# Fitting a helical minibinder to an Fe/B12 periplasmic-binding domain

A proline stands at the start of one of the target's helices, its ring forming a small nonpolar knob. Leucines follow it along the helix, and a second helix and two loops complete the site. The target is an Fe/B12 periplasmic-binding domain-containing protein from Nitrosomonadales, and the binder is a 66-residue miniprotein that meets it with two helices.

Target sequence: MRAYFQIAAAPLLTVNDAHIVSDVLRLCGAQNVFAAVPLLTPAISNEALVKENPQLMLAVAATHEQEEETKKIWRGLPLIAARQGRMAFIHPDLISRSTPRILLGAKRICEQIESARH

Starting binder sequence: DSEKKRKRIKKLAKLVRRVFEEWIKEAFEEPDDDDDGDDDDKIAAIDAFIRELIRLAIELLPSLLA

Modelled complex:
């Protein structure tokens, strides 16, 4: 499963292979489409995101409003995951700090990846 | 298949180790040098963190192995 993880928008910030989020994605059987970028949390362009065209899009969101705002932006781009509704969100408390809660985040992310395999 | 499950357990163990290592580094990175009259507080914090990690890892296992 080719996945994109977004930690922020404007600019689009994602994670590379060295980030703990990539460890979670690998645990869940997903491939980070930006794993090879040499920066830990690189800024990427809309064009780079569209070129990779991931099967699942994940983002950090603390509120339903933030989730809906992110979905609106993604639906404005020619992304297969946005058209198929393969967009999922994780609360920042579950991934932003090295706490045991990352395991709850991992569980949620693995559930989303398994659901998206259809 | 047991090989796929073994690989997933291995990745979970690696993630658990990384979470603990990064937490230790952040929690004790600064106040290392001298007197920390609260060694018992540090031990209690480590114990609480490890217990929570184990609890959540056990809770996650069924999802990974299903």
């Amino acid at each position: 499963m080719r996945a994109y993880f977004q930690i922020a928008a404007a600019p689009l910030l994602t994670v590379n292979d060295a980030h703990i989020v990539s460890d979670v994605l690998r645990l869940c059987g997903a491939q980070n489409v930006f794993a090879a970028v040499p920066l830990l949390t690189p800024a990427i362009s809309n064009e780079a995101l569209v070129k990779e065209n991931p099967q699942l899009m994940l983002a950090v969101a603390a509120t339903h409003e933030q989730e809906e705002e992110t979905k609106k932006i993604w639906r404005g781009l020619p992304l297969i995951a946005a058209r198929q509704g393969r967009m999922a969100f994780i609360h920042p408390d579950l991934i932003s700090r090295s706490t045991p809660r990352i395991l709850l985040g991992a569980k949620r992310i693995c559930e989303q990846i398994e659901s998206a395999r259809h | 298949d047991s090989e796929k499950k073994r690989k997933r357990i291995k990745k979970l163990a690696k993630l658990v180790r990384r979470v603990f290592e990064e937490w230790i580094k952040e929690a004790f990175e600064e106040p290392d040098d001298d007197d920390d009259g609260d060694d018992d507080d540090k031990i209690a914090a480590i114990d609480a963190f490890i217990r929570e990690l184990i609890r959540l890892a056990i809770e996650l296992l069924p999802s990974l192995l299903a």

All structures and binding effects described here are computed predictions, and none is an experimental finding. Each round makes one or more substitutions in the best design so far and compares the variant with it.

## Around the target's Pro100

Round 1 combines V19E and E52R. Val19, on the binder's first helix, rests against the target's Thr99 and Ile102, while Glu52, on the second, lies against Pro100. The pair is predicted to be very harmful, and the model cannot place the variant with confidence. A carboxylate in the valine's largely nonpolar niche is a plausible cause, since burying a charge means stripping away its water. The charge reversal at position 52 may also contribute.

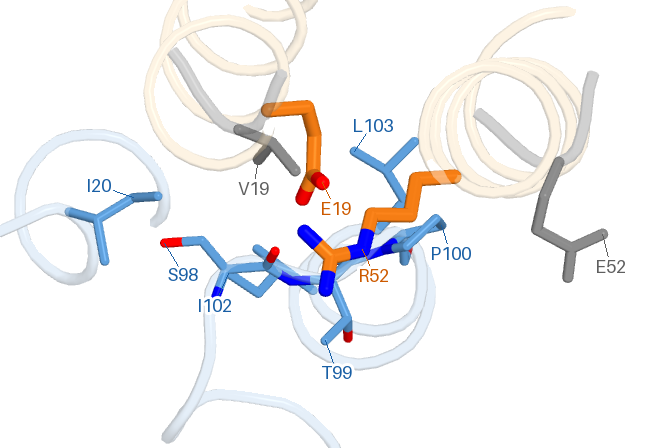
V19E and E52R, laid onto the earlier design's pose near the target's Thr99, Pro100 and Ile102, with old side chains in gray, new ones in orange and target residues in blue. Throughout, dashed lines are the polar contacts of just the one model drawn; the text goes by what most predictions agree on, which may be fewer bonds.

Round 2 makes the single substitution L53K, replacing a binder leucine that touches the target's Pro100 and Leu103. The result is a large predicted loss, with no reliable bound arrangement. Neither target side chain can pair with lysine's ammonium group, so this spot probably has no way to compensate a charge.

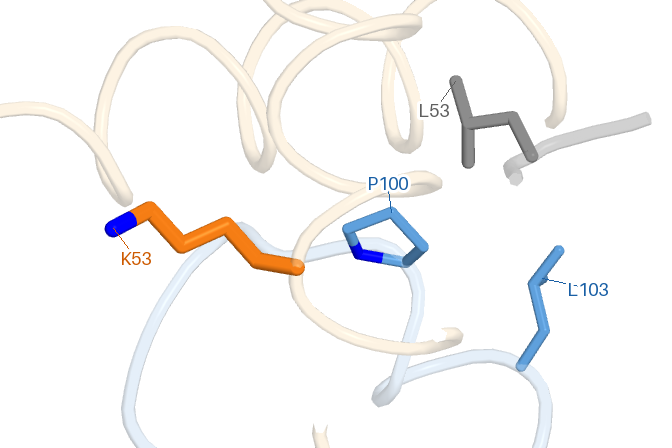
L53K laid onto the earlier design's pose, beside the target's Pro100 and Leu103.

In round 3, F49Q and E52Q alter the same binder helix. Phe49 covers the target's Thr99 and Pro100, and Glu52 adjoins that proline. The variant is predicted to bind worse, and its position on the target is uncertain. Aromatic rings stack well against proline, so losing the phenylalanine may be the greater cost, though the two substitutions are not tested separately.

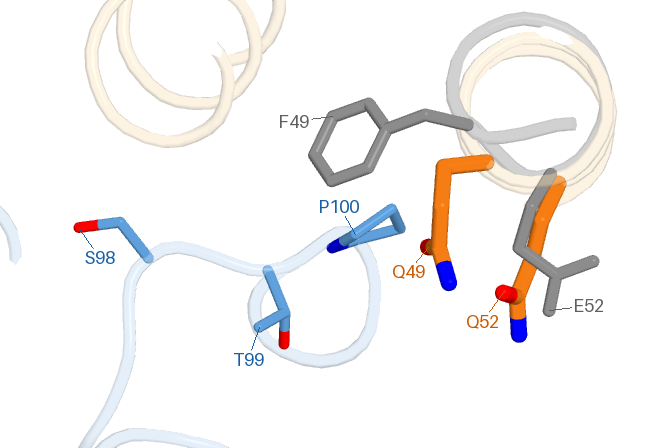
F49Q and E52Q with the target's Ser98, Thr99 and Pro100.

## The charged borders at Asp23 and Lys107

Round 4 brings together R18E, F49Y, A57Y and E59K. The binder's Arg18 forms a salt bridge with the target's Asp23, hydrogen-bonds to the backbone of Ala18 and leans on Ile20. Binder Phe49 covers Thr99 and Pro100, Ala57 grazes Leu103, and Glu59 just reaches Leu104 and Lys107. This set is predicted to be strongly deleterious, and no dependable complex emerges. Both charge reversals could put like charges together, at the target's Asp23 and Lys107, and the tyrosines add bulk. The blame cannot be assigned to any one of them.

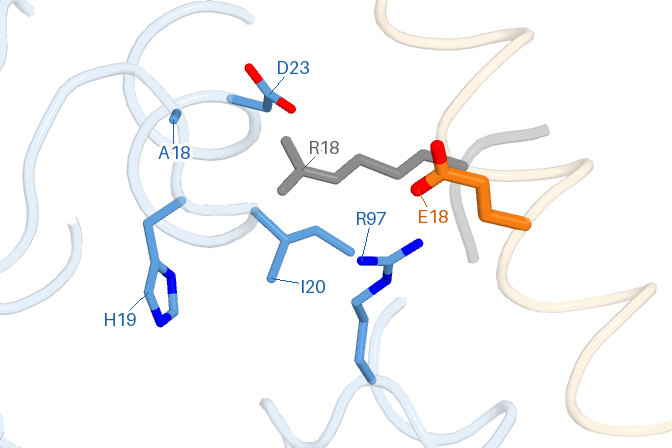
R18E with the target's Ala18, Ile20 and Asp23.

The substitutions in round 5 are L12M, R18Y, E22R and E26L. On the binder, Leu12 touches the target's Leu27, Arg18 pairs with Asp23, Glu22 hydrogen-bonds to Ser98, and Glu26 brushes Arg97. The variant scores far below the best design so far in the prediction, with no trustworthy placement. Tyrosine cannot reproduce the salt bridge, and the changes at 22 and 26 make the binder more positive near the target's Arg97. Either effect could matter.

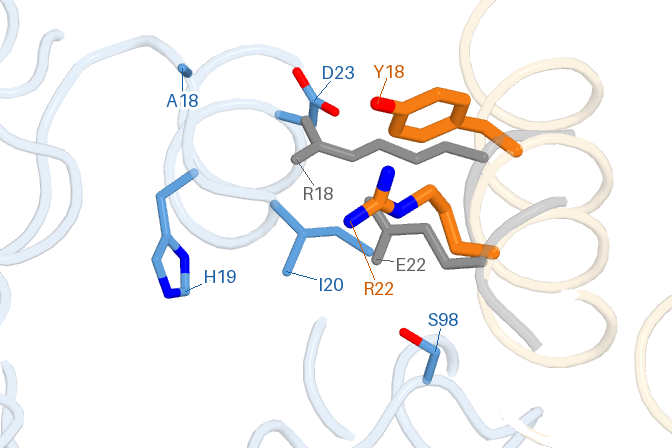
R18Y and E22R laid onto the earlier design's pose, near the target's Ala18, Asp23 and Ser98.

Round 6 tries R18F, V19T, E52V and L60Q. Binder Arg18 again starts out paired with the target's Asp23, while Val19 touches Thr99 and Ile102, Glu52 touches Pro100, and Leu60 lies against Ala106 and Lys107. A large predicted loss follows, and the binding geometry is unresolved. The set removes a charge pair and puts polar groups at two nonpolar contacts, so several explanations remain open.

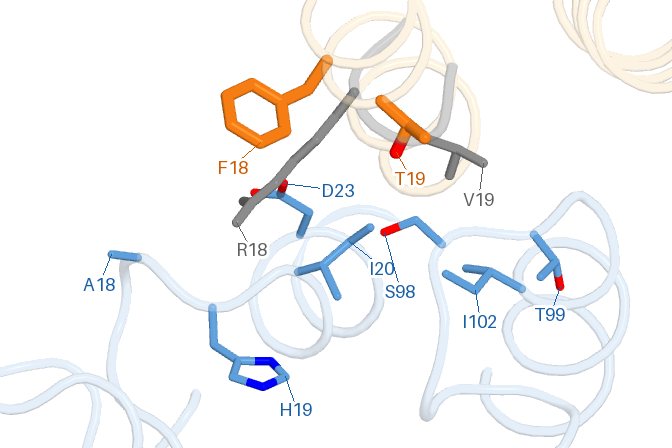
R18F and V19T laid onto the earlier design's pose, with the target's Ile20, Asp23, Thr99 and Ile102.

Round 7 examines one of those positions alone with L60K, replacing the binder leucine that sits on the target's Ala106 and Lys107. The substitution is predicted to be very harmful, and the model finds no convincing way to dock the variant. Leucine can nestle against an alanine and the hydrocarbon stem of a lysine. A lysine in its place probably spoils that fit and brings two positive charges together.

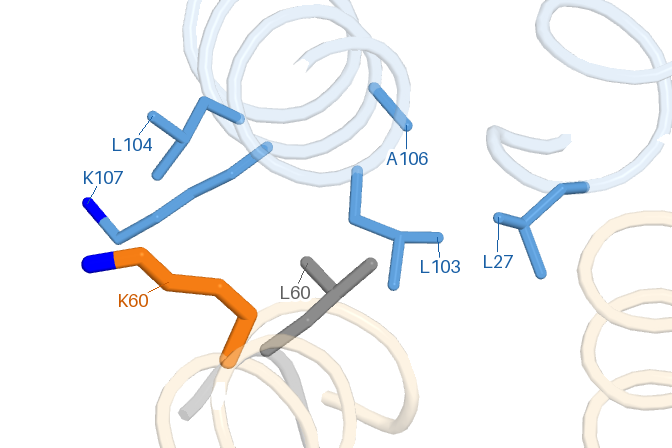
L60K with the target's Leu103, Ala106 and Lys107.

Round 8 introduces K11D and E59D. The binder's Lys11 lies along the target's Arg26 and Leu27, and Glu59 makes only glancing contact with Leu104 and Lys107. Together they are predicted to be beneficial, and this variant becomes the best design so far. Asp11 keeps the contact with Leu27, and Asp59 forms a salt bridge with Lys107. Removing a positive charge beside Arg26 may relieve repulsion, while the shorter acid at 59 may hold its carboxylate in a better place. Their separate contributions are unknown.

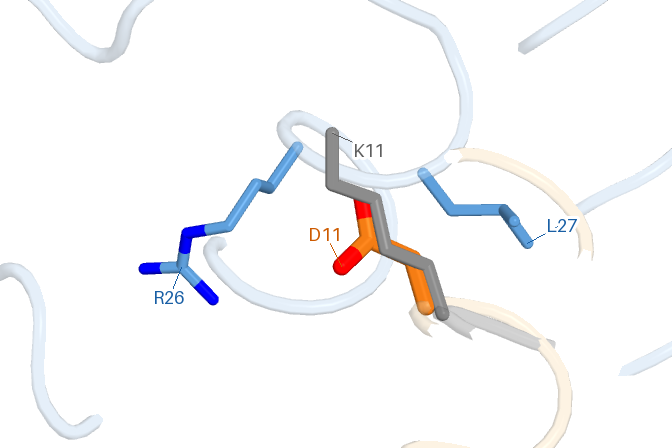
K11D with the target's Arg26 and Leu27.

## Leu103 and the surrounding surface

Round 9, now with both aspartates in place, tests L15W. The binder's Leu15 fits among the target's Ile20, Val24 and Leu103, where the two target helices meet. Tryptophan is predicted to bind much worse, and no well-defined complex results. It is hydrophobic too, so the likely problem is shape: a broad, rigid indole may not fit a hollow that suits leucine.

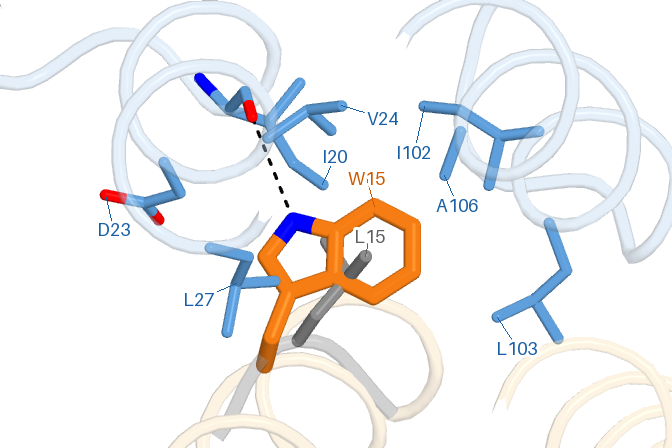
L15W among the target's Ile20, Val24, Leu27 and Leu103.

With E22A, round 10 shortens the binder glutamate that hydrogen-bonds to the target's Ser98. The outcome is a predicted loss. Ala22 makes only faint contact with the serine, and the missing hydrogen bond, with nothing gained in exchange, is the simplest explanation.

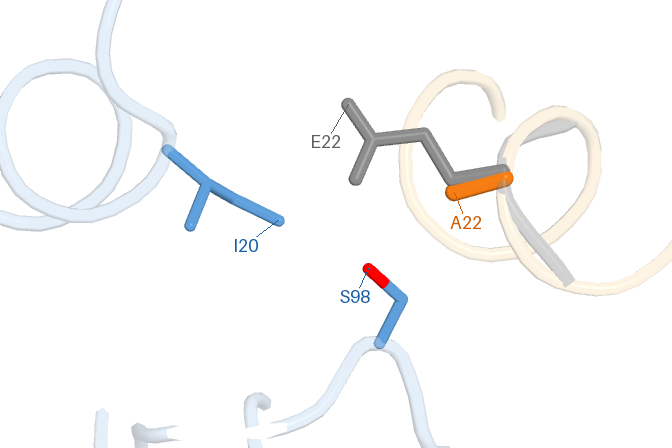
E22A with the target's Ile20 and Ser98.

Round 11 returns to the binder leucine that touches the target's Pro100 and Leu103, this time with L53W. The substitution is predicted to be severely deleterious and leaves the binder without a reliable placement. Lysine and tryptophan differ greatly in chemistry, but both reach farther than leucine, which suggests that room is limited here.

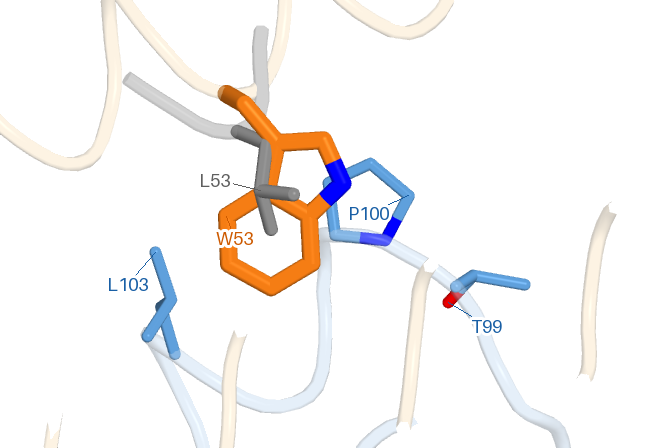
L53W with the target's Thr99, Pro100 and Leu103.

Round 12 moves outward to K7Y, at a binder lysine that only skims the target's Arg26. The variant is predicted to bind worse. Tyr7 makes no lasting contact with the target, and the loss of so faint a touch does not explain the result well.

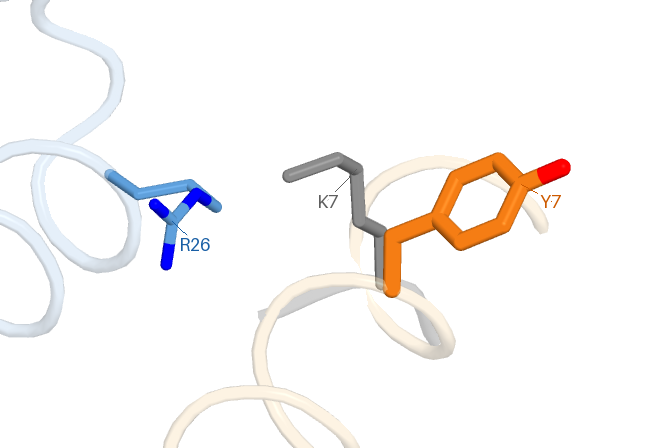
K7Y near the target's Arg26.

In round 13, V19I adds one carbon to the binder valine that rests on the target's Thr99 and Ile102. This is a predicted gain, and the variant becomes the best design so far. Ile19 retains both contacts and also reaches Leu103. It probably fills a little spare space while keeping valine's branched, nonpolar character. That reading also fits the predicted losses of the sets that put glutamate or threonine here.

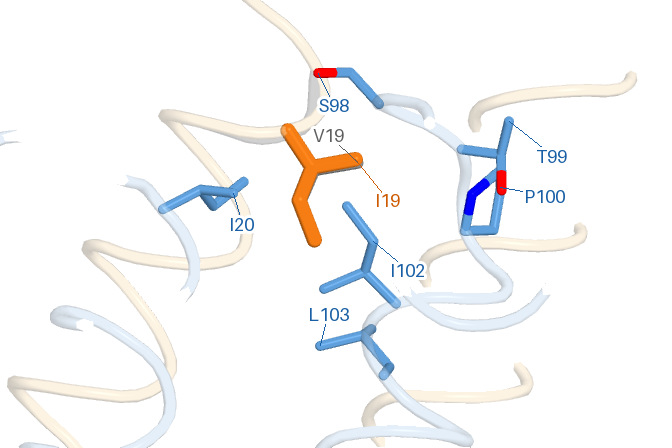
V19I with the target's Thr99, Ile102 and Leu103.

## From the Asp23 edge across to the Ser98 loop

Round 14 makes R18V in the design carrying Ile19. It replaces the binder arginine that engages the target's Asp23, Ile20 and Ala18 backbone. The substitution is predicted to be harmful. Val18 still touches Ile20 but can make neither polar interaction. The binder's Lys14 takes over the salt bridge to Asp23, though it also comes close to the target's positive Arg26. It appears to be an incomplete substitute for the arginine.

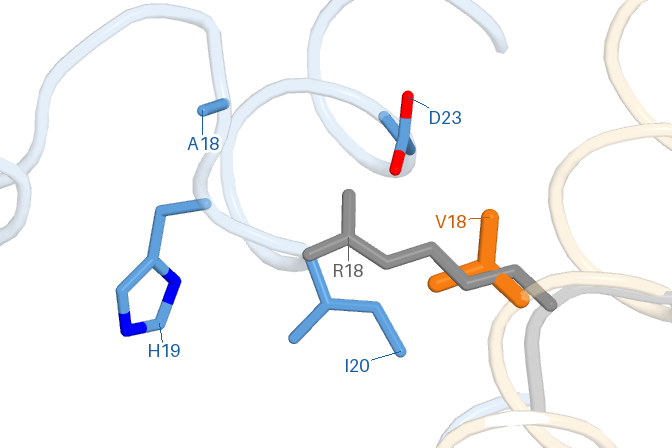
R18V with the target's Ala18, Ile20 and Asp23.

Round 15 combines D1S, K4D, E22G and L53A. The binder's Asp1 and Lys4 have no steady contact with the target, Glu22 hydrogen-bonds to Ser98, and Leu53 touches Pro100 and Leu103. The combination is predicted to be helpful, and all four substitutions are carried forward.

Ser1 and Asp4 remain clear of the target, Gly22 only grazes Ser98, and Ala53 keeps the Pro100 contact while giving up Leu103. Elsewhere, binder Ile19 gains a backbone hydrogen bond with Ser98, and Asp59 settles against Lys107. Smaller residues at 22 and 53 may let the helices seat differently, making up for the glutamate's hydrogen bond in a way that E22A alone does not. No single substitution can be credited.

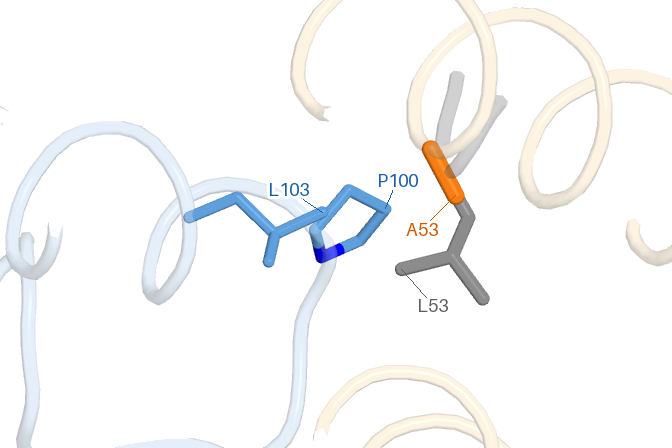
L53A with the target's Pro100 and Leu103.

Round 16 makes two conservative substitutions, K5R and K7R. The binder's Lys5 has no regular partner on the target, and Lys7 lightly brushes Arg26. The pair is predicted to be neutral, and the best design so far is retained. Neither arginine holds a target contact, as is reasonable for peripheral positions that keep their charge.

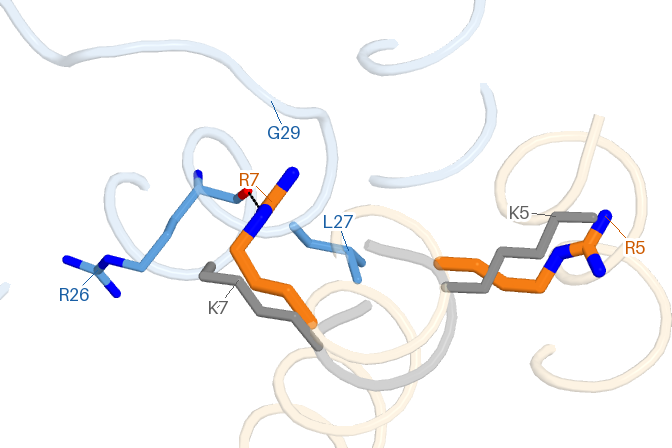
K7R and K5R near the target's Arg26, Leu27 and Gly29.

Round 17 pairs R18V with A27L. Binder Arg18 still engages the target's Ala18, Ile20 and Asp23, whereas binder Ala27 has no steady contact. The variant scores below the best design so far in predicted binding. Val18 keeps only Ile20, and the new leucine finds no partner. Binder Lys14 again pairs with Asp23 close to Arg26, and Asp59 loses its close packing with Lys107. The resemblance to round 14 points to the missing arginine as the likely cause.

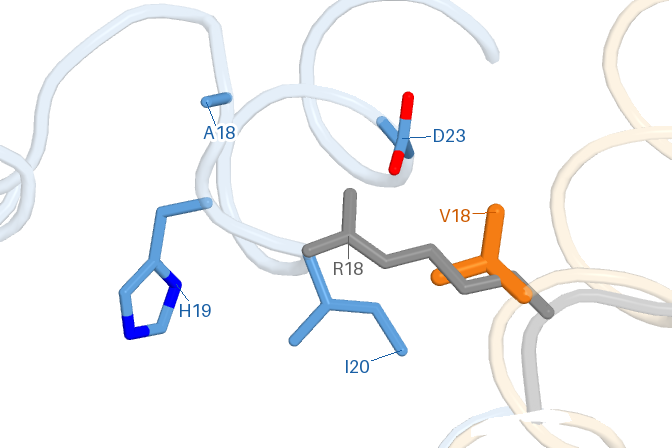
R18V with the target's Ala18, His19, Ile20 and Asp23.

Round 18 applies K7V, L15F, D59W and L64W. On the binder, Lys7 grazes the target's Arg26, Leu15 sits among Ile20, Val24 and Leu103, Asp59 pairs with Lys107, and Leu64 touches Leu27. The predicted loss is large, and the model cannot settle on a bound position. Phenylalanine may crowd the same hollow as tryptophan in round 9, but the set also removes a salt bridge and adds bulk at 64, so the causes cannot be separated.

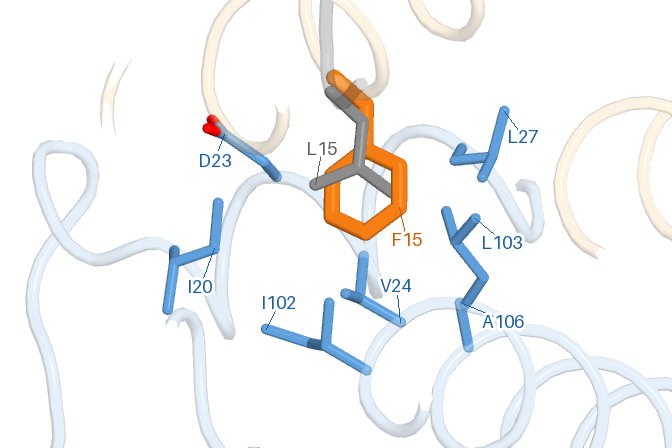
L15F among the target's Ile20, Val24, Leu27 and Leu103.

## The interface as a whole

The best design overall comes from round 15 and carries D1S, K4D, K11D, V19I, E22G, L53A and E59D. It is predicted to bind far better than the starting design, and its interface is modelled with confidence.

Final binder sequence: SSEDKRKRIKDLAKLVRRIFEGWIKEAFEEPDDDDDGDDDDKIAAIDAFIREAIRLAIDLLPSLLA

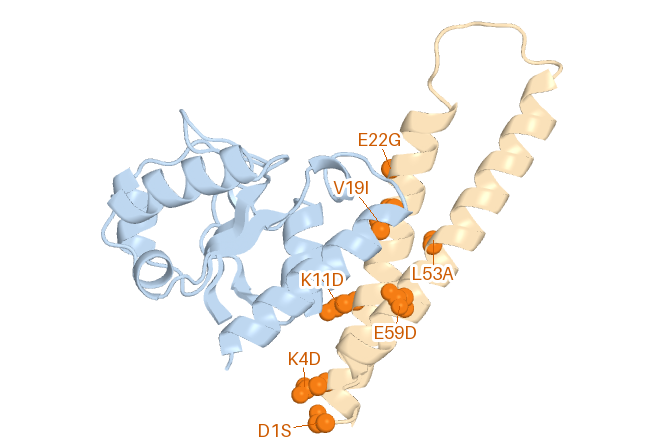
The final complex, with the target in pale blue, the binder in pale orange and side chains that differ from the start as orange spheres.

The predictions favor a closely fitted nonpolar center. Binder Leu15, Val16, Ile19 and Leu56 gather around the target's Leu103, with leucine preferred to tryptophan at 15 and isoleucine to valine at 19. Binder Phe49, Glu52, Ala53 and Leu56 cover Pro100. Leu60 lies on the target's Ala106 and Lys107, while binder Leu12 and Leu64 meet Leu27, although those two are never varied alone.

At the borders, the predictions favor complementary charges: arginine at binder position 18 for the target's Asp23 and Ala18 backbone and, on the evidence of a paired substitution, aspartate at 59 for Lys107 and at 11 near Arg26. The target's Ser98 is best given a hydrogen-bonding partner, whether Glu22 or the backbone bonds that binder Ile19 and Trp23 make in the final design. Small residues at 22 and 53 are supported only as part of a combination.

The changes to avoid, according to the predictions, are tryptophan at 15 or 53, lysine at 53 or 60, and loss of the arginine at 18. Polar residues at 19 and 49 also look unfavorable, though they appear only alongside other substitutions.